The target is human myosin phosphatase Rho-interacting protein (MPRIP).

Target sequence: KPIYGGWLLLAPDGTDFDNPVHRSRKWQRRFFILYEHGLLRYALDEMPTTLPQGTINMNQCTDVVDGEGRTGQKFSLCILTPEKEHFIRAETKEIVSGWLEMLMVYPR

Starting nanobody, numbered sequentially along the chain: EVQLVESGGGLVQPGGSLRLSCAASGFHFSEYTMAWYRQAPGKGRELVARIYTNGITYYADSVKGRFTISRDNAKNTLYLQMNSLRPEDTAVYYCAAKLYRGRIDYTEDAYDYWGQGTLVTVSS

Here is the predicted structure of the unmutated complex.
Amino acid sequence: KPIYGGWLLLAPDGTDFDNPVHRSRKWQRRFFILYEHGLLRYALDEMPTTLPQGTINMNQCTDVVDGEGRTGQKFSLCILTPEKEHFIRAETKEIVSGWLEMLMVYPR
Amino acid sequence: EVQLVESGGGLVQPGGSLRLSCAASGFHFSEYTMAWYRQAPGKGRELVARIYTNGITYYADSVKGRFTISRDNAKNTLYLQMNSLRPEDTAVYYCAAKLYRGRIDYTEDAYDYWGQGTLVTVSS
């Protein structure tokens, strides 16, 4: 069951902010849906039936932290999992704060 | 200030056509799911057509094949082309907008913004 959603910018898969070439990449606009059992999926539009571009298992998430130091972008978060780091960015502080509130319950 | 202003309503004979427009302002139109609703005298408001941000559409059974919803994101305008009009299409037609953001429930048919409506009368 979806419980939270919205448009966010997602850093391209495999972005390494320590690599200057990667820092110039355009962030990708994706619609994120958080399901009540901890699946966070993202897709090209707001319909829940759209084939997702990817997923993040928040039950395997180890931390959700402010992303500005890593990304250089305001209103960004870093979602850490054992497999990789995910970077998302919102348009406003209110939007990113709402997402942080929803996502920060998962890390152990 | 958010505004949705419908236009294009009027009196038309059965079998005729009308094109409704909804001019939107005050929000990021391209991010909103848009819809047309209608309300006939003495009846509840019902969905006519919906268009998602990716262009996928949905139509009520009563209008399929006769009505076409479309959007022009560059002009912030929603349209409804109504063909083969029937007396039962007589209603006030409303433009509505919904942003899926924050707490979401796909089973809920609640829209964030509504226009004032435009009257369509189909009569001999």

Every structure and outcome described here is a computed prediction, and none has been measured.

## T53K

The T53K variant is predicted to bind far more weakly than the starting nanobody, which remains the working design. Thr53, in the binder's CDR2 loop, rests against target Glu46 and hydrogen-bonds to it through backbone and side chain. Lysine might seem a natural partner for glutamate, but the variant has no reliable modelled pose. The long side chain probably cannot fit where a short one sits so close.

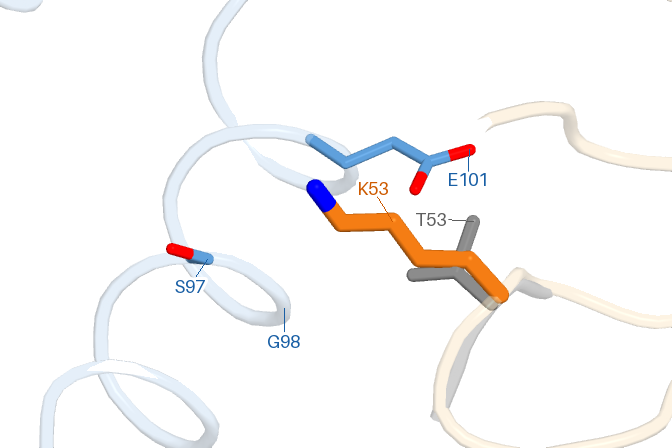
T53K near target Ser97, Gly98 and Glu101, with the old binder laid onto the new pose, the old side chain gray, the new one orange and target residues blue. Here and below, any dashes link polar atoms that lie close in one sampled model; the text follows the consensus of the predictions, so the two can differ.

## T53H

Histidine at the same position, T53H, also leaves the nanobody predicted to bind much more weakly. Its placement is uncertain, so no new contacts can be trusted. A rigid ring may be too bulky to reproduce threonine's approach to target Glu46.

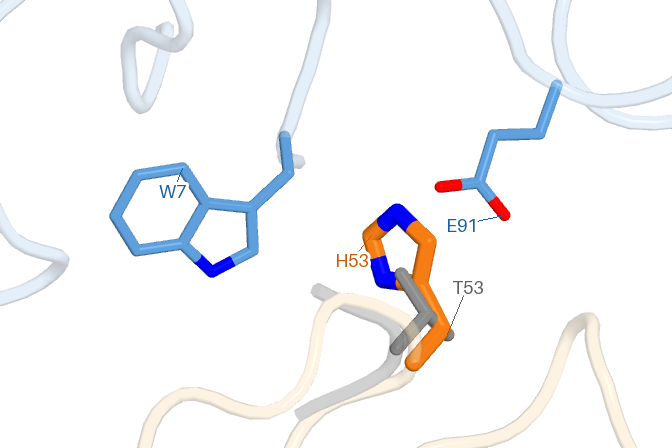
T53H with target Trp7 and Glu91, the old binder overlaid on the new pose.

## I104F

With I104F in CDR3, the binder is expected to bind far more weakly. Ile104 lies against target Pro2, Tyr4 and Gly5, whereas the phenylalanine variant finds no dependable pose. Both side chains are hydrophobic, which suggests that size and shape matter on this patch.

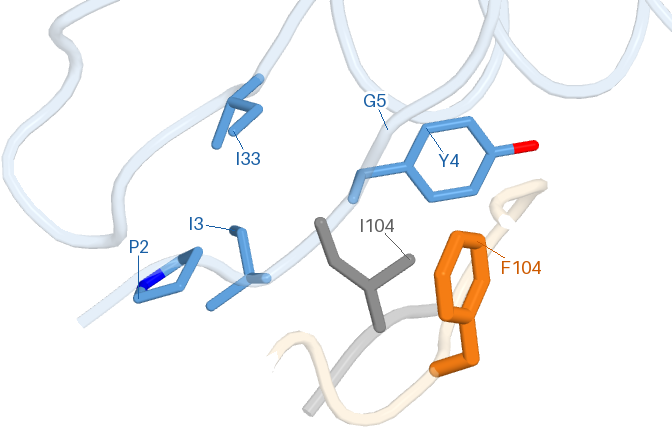
I104F beside target Pro2, Ile3, Tyr4, Gly5 and Ile33.

## T53S

T53S is predicted to bind more tightly and becomes the working design. Serine keeps the backbone and side-chain hydrogen bonds to target Glu46 while giving up threonine's packing against it. Taken with lysine and histidine, this suggests a cramped site where a hydroxyl fits more easily without the neighboring methyl group.

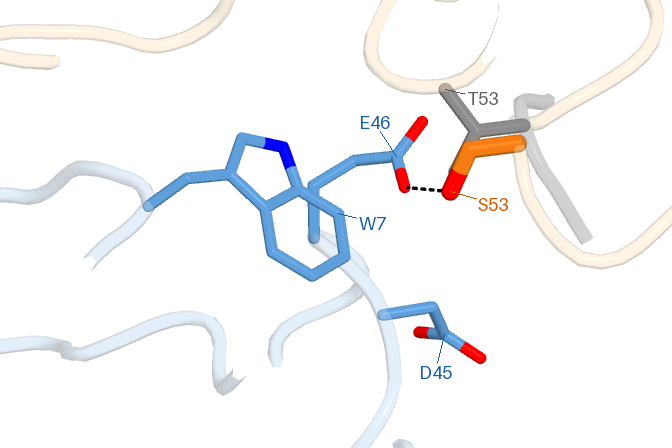
T53S beside target Trp7, Asp45 and Glu46.

## R103Q

The CDR3 mutation R103Q gives a variant predicted to bind much more weakly than the working design. Arg103 leans on target Tyr4, and with glutamine the complex is no longer modelled with confidence. Arginine's long chain and flat, charged tip may suit the aromatic ring better than a shorter, neutral amide does.

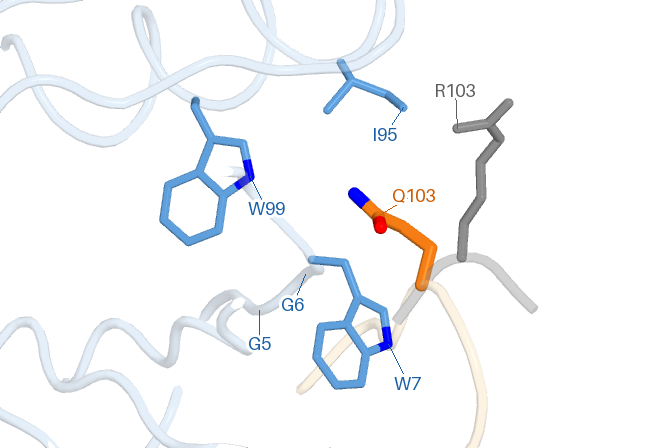
R103Q with target Gly5, Gly6, Trp7, Ile95 and Trp99, the old binder overlaid on the new pose.

## I104E

I104E is computed to bind far more weakly. No trustworthy arrangement replaces isoleucine's contacts with target Pro2, Tyr4 and Gly5. Burying a carboxylate there is probably costly, and together with I104F this points to a need for a compact, nonpolar side chain.

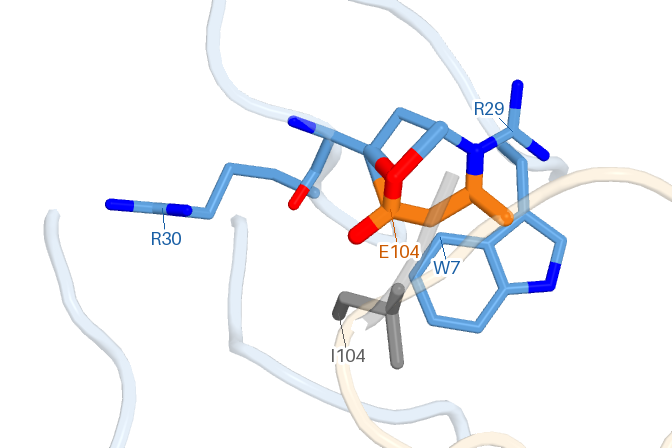
I104E with target Trp7, Arg29 and Arg30, the old binder overlaid on the new pose.

## H28M+Y32R

Carrying H28M+Y32R in CDR1, the nanobody is predicted to bind much more weakly. Binder His28 hydrogen-bonds to target Glu91, while binder Tyr32 has no consistent target contact. Methionine cannot donate that bond, and arginine could disturb the loop, but the new pose is uncertain and neither mutation can be blamed individually.

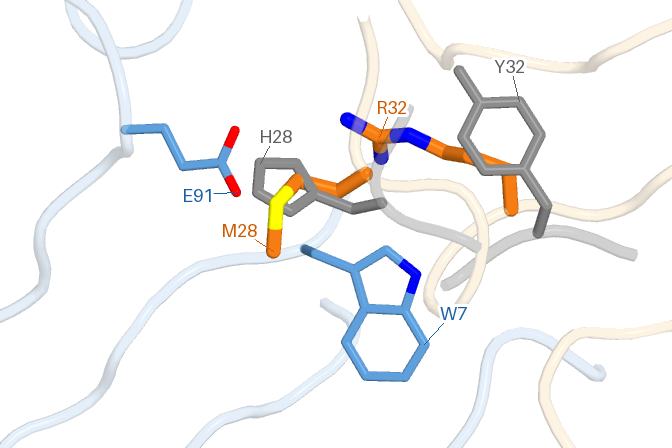
H28M+Y32R near target Trp7 and Glu91.

## R101E

Reversing a CDR3 charge with R101E yields a variant expected to bind far more weakly. In the working design, Arg101 only grazes target Gly5, Gly6 and Ile95, and the glutamate variant has no convincing pose. Such light contacts do not explain so large a loss, though charge or loop shape may be involved.

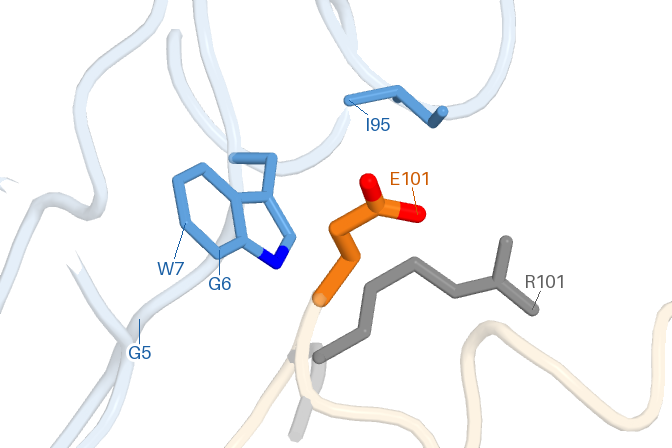
R101E beside target Gly5, Gly6, Trp7 and Ile95.

## Y100F

Y100F is predicted to bind much more weakly. Tyr100, in CDR3, sits against target Phe31 and Glu46. Phenylalanine keeps the ring, yet the binder's placement becomes unreliable. The hydroxyl therefore seems important, although the modelled contacts show no hydrogen bond to the target that would explain why.

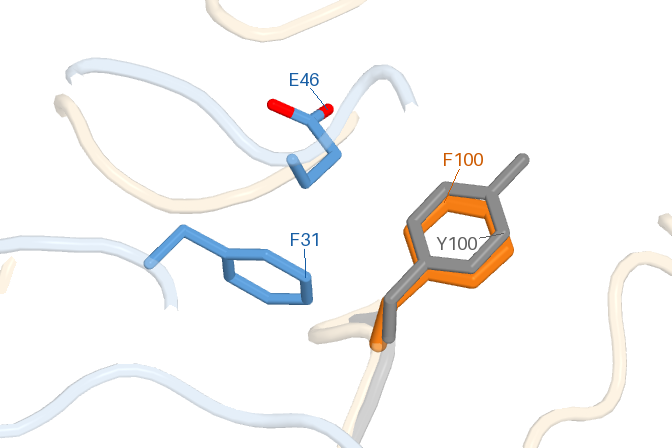
Y100F beside target Phe31 and Glu46.

## H28R+E31D+I56S

Together, H28R+E31D+I56S give a binder predicted to bind more tightly, and all three join T53S in the working design.

In CDR1, Arg28 replaces histidine's hydrogen bond to target Glu91 with a salt bridge, and lies against target Arg29 despite their shared charge. Asp31 retains glutamate's salt bridge to target Arg29, its packing with target Trp7 and its proximity to the like-charged Glu91, while adding a backbone hydrogen bond to Trp7.

In CDR2, Ser56 brushes target Met47, whereas Ile56 has no lasting contact in the T53S design. Binder Arg103 also gains contact with target Met102. A better polar fit around CDR1 is plausible, but no single mutation can take the credit.

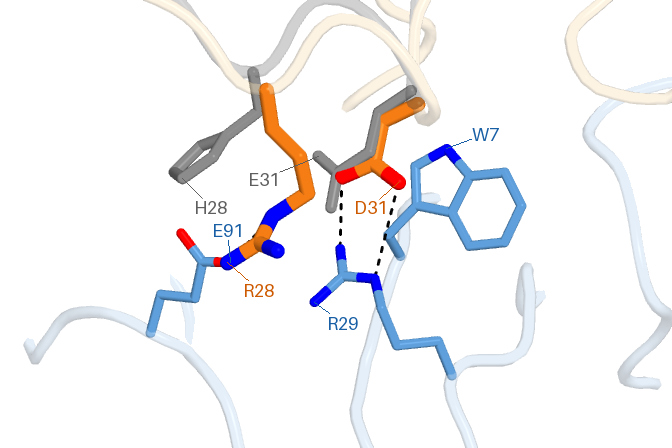
H28R+E31D beside target Trp7, Arg29 and Glu91.

## D31E+S53A

The D31E+S53A variant is computed to bind far more weakly. It has no reliable pose to compare with Asp31's contacts to target Trp7 and Arg29, or Ser53's to target Glu46. Alanine lacks the hydroxyl that bonds to Glu46, a plausible cause since earlier working designs accommodate Glu31. The two effects are not separated, however.

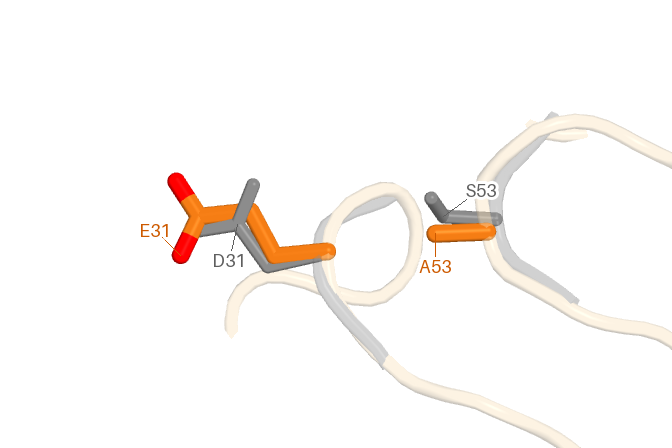
D31E+S53A with the old binder overlaid on the new pose and no target residue near enough to draw.

## N54G

With N54G, the nanobody is predicted to bind more tightly, so the mutation is carried forward. Asn54 in CDR2 packs against target Asp45 and hydrogen-bonds to it, whereas Gly54 bonds to it through the backbone. Glycine's flexibility may let the loop settle more comfortably against this acidic stretch. Binder Arg103 meanwhile loses its contact with target Met102.

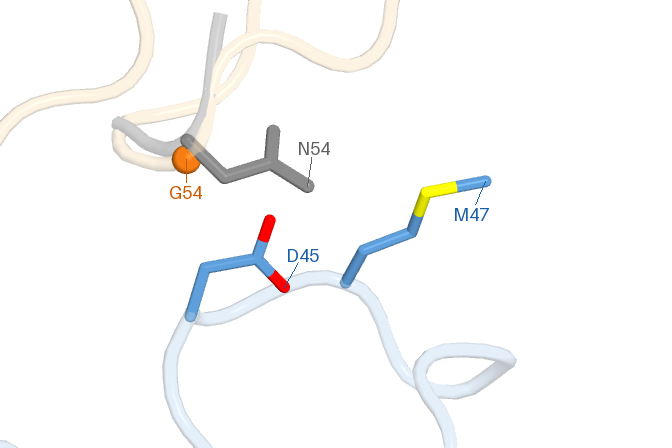
N54G beside target Asp45 and Met47.

## R28A

R28A leaves predicted binding essentially unchanged, and the working design keeps Arg28. Alanine gives up the salt bridge to target Glu91 and the packing against target Arg29, but also removes the like-charge pairing with Arg29. Binder Arg103 regains contact with target Met102. These effects may cancel, or Arg28 may simply contribute little.

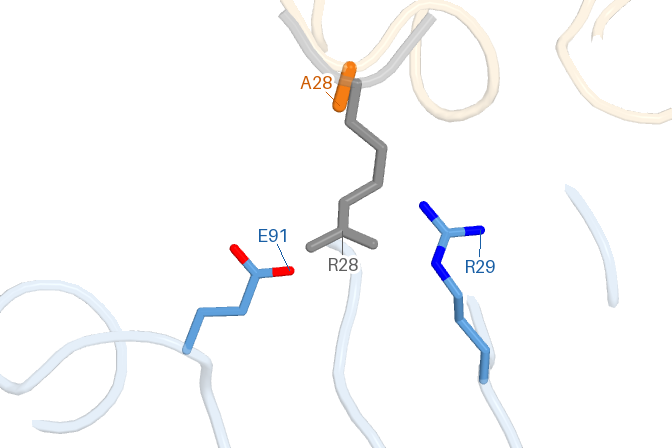
R28A near target Arg29 and Glu91.

## Y106W

The CDR3 variant Y106W is predicted to bind more weakly and is set aside. Tryptophan preserves tyrosine's packing with target Pro2, Ile33 and Pro48 and its hydrogen bond to the Glu46 backbone, and it also reaches target Phe31. However, binder Ile104 loses contact with target Pro2 and Tyr4, and binder Thr33 loses its backbone hydrogen bond to Glu46. The larger ring appears to fit at the expense of other interface residues.

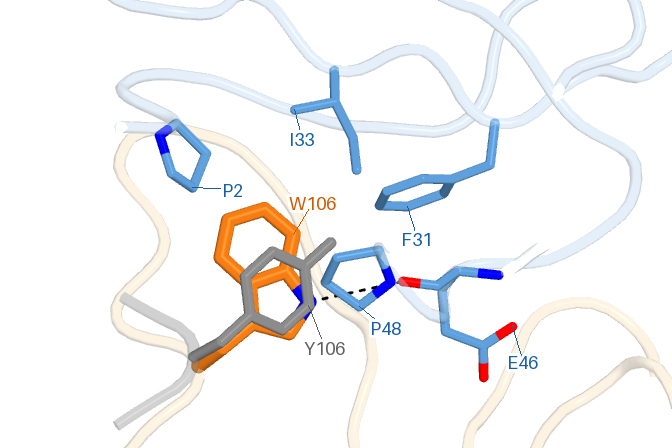
Y106W among target Pro2, Phe31, Ile33, Glu46 and Pro48.

## The resulting design

The best design of the series carries H28R+E31D+T53S+N54G+I56S and is predicted to bind far more tightly than the start, with a confidently modelled interface.

Final sequence: EVQLVESGGGLVQPGGSLRLSCAASGFRFSDYTMAWYRQAPGKGRELVARIYSGGSTYYADSVKGRFTISRDNAKNTLYLQMNSLRPEDTAVYYCAAKLYRGRIDYTEDAYDYWGQGTLVTVSS

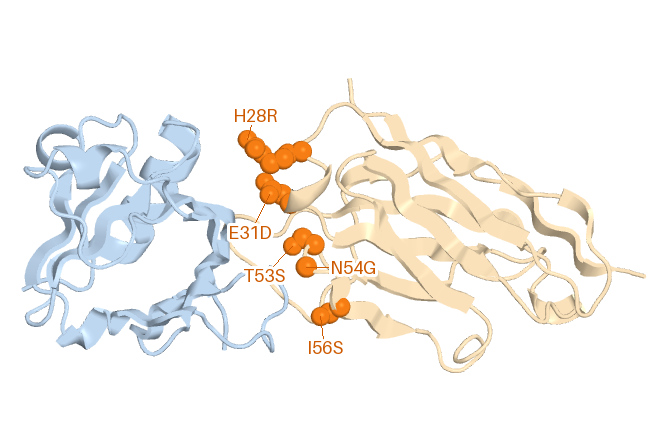
The whole final complex, with the target pale blue, the binder pale orange and side chains that differ from the start as orange spheres.

## What the predictions favor

At the target's acidic loop, the predictions favor small hydrogen-bonding residues: binder Thr33 and Ser53 against Glu46, and Gly54 against Asp45. Binder Tyr52 adds packing against target Glu46 and Met47. Bulky side chains at position 53 are disfavored, even with a complementary charge.

Across the target's strands and nearby prolines, they favor a closely fitted CDR3: tyrosines at 100 and 106, arginines at 101 and 103, a compact hydrophobic Ile104, and Gly102 pairing backbone to backbone with target Gly5. Changes to avoid include larger rings at 104 or 106, acids at 101 or 104, glutamine at 103 and loss of the Tyr100 hydroxyl.

In CDR1, the favored designs keep an acidic residue at 31 facing target Arg29, with aspartate in the best of them. Position 28 appears more permissive, since alanine is predicted to serve about as well as arginine.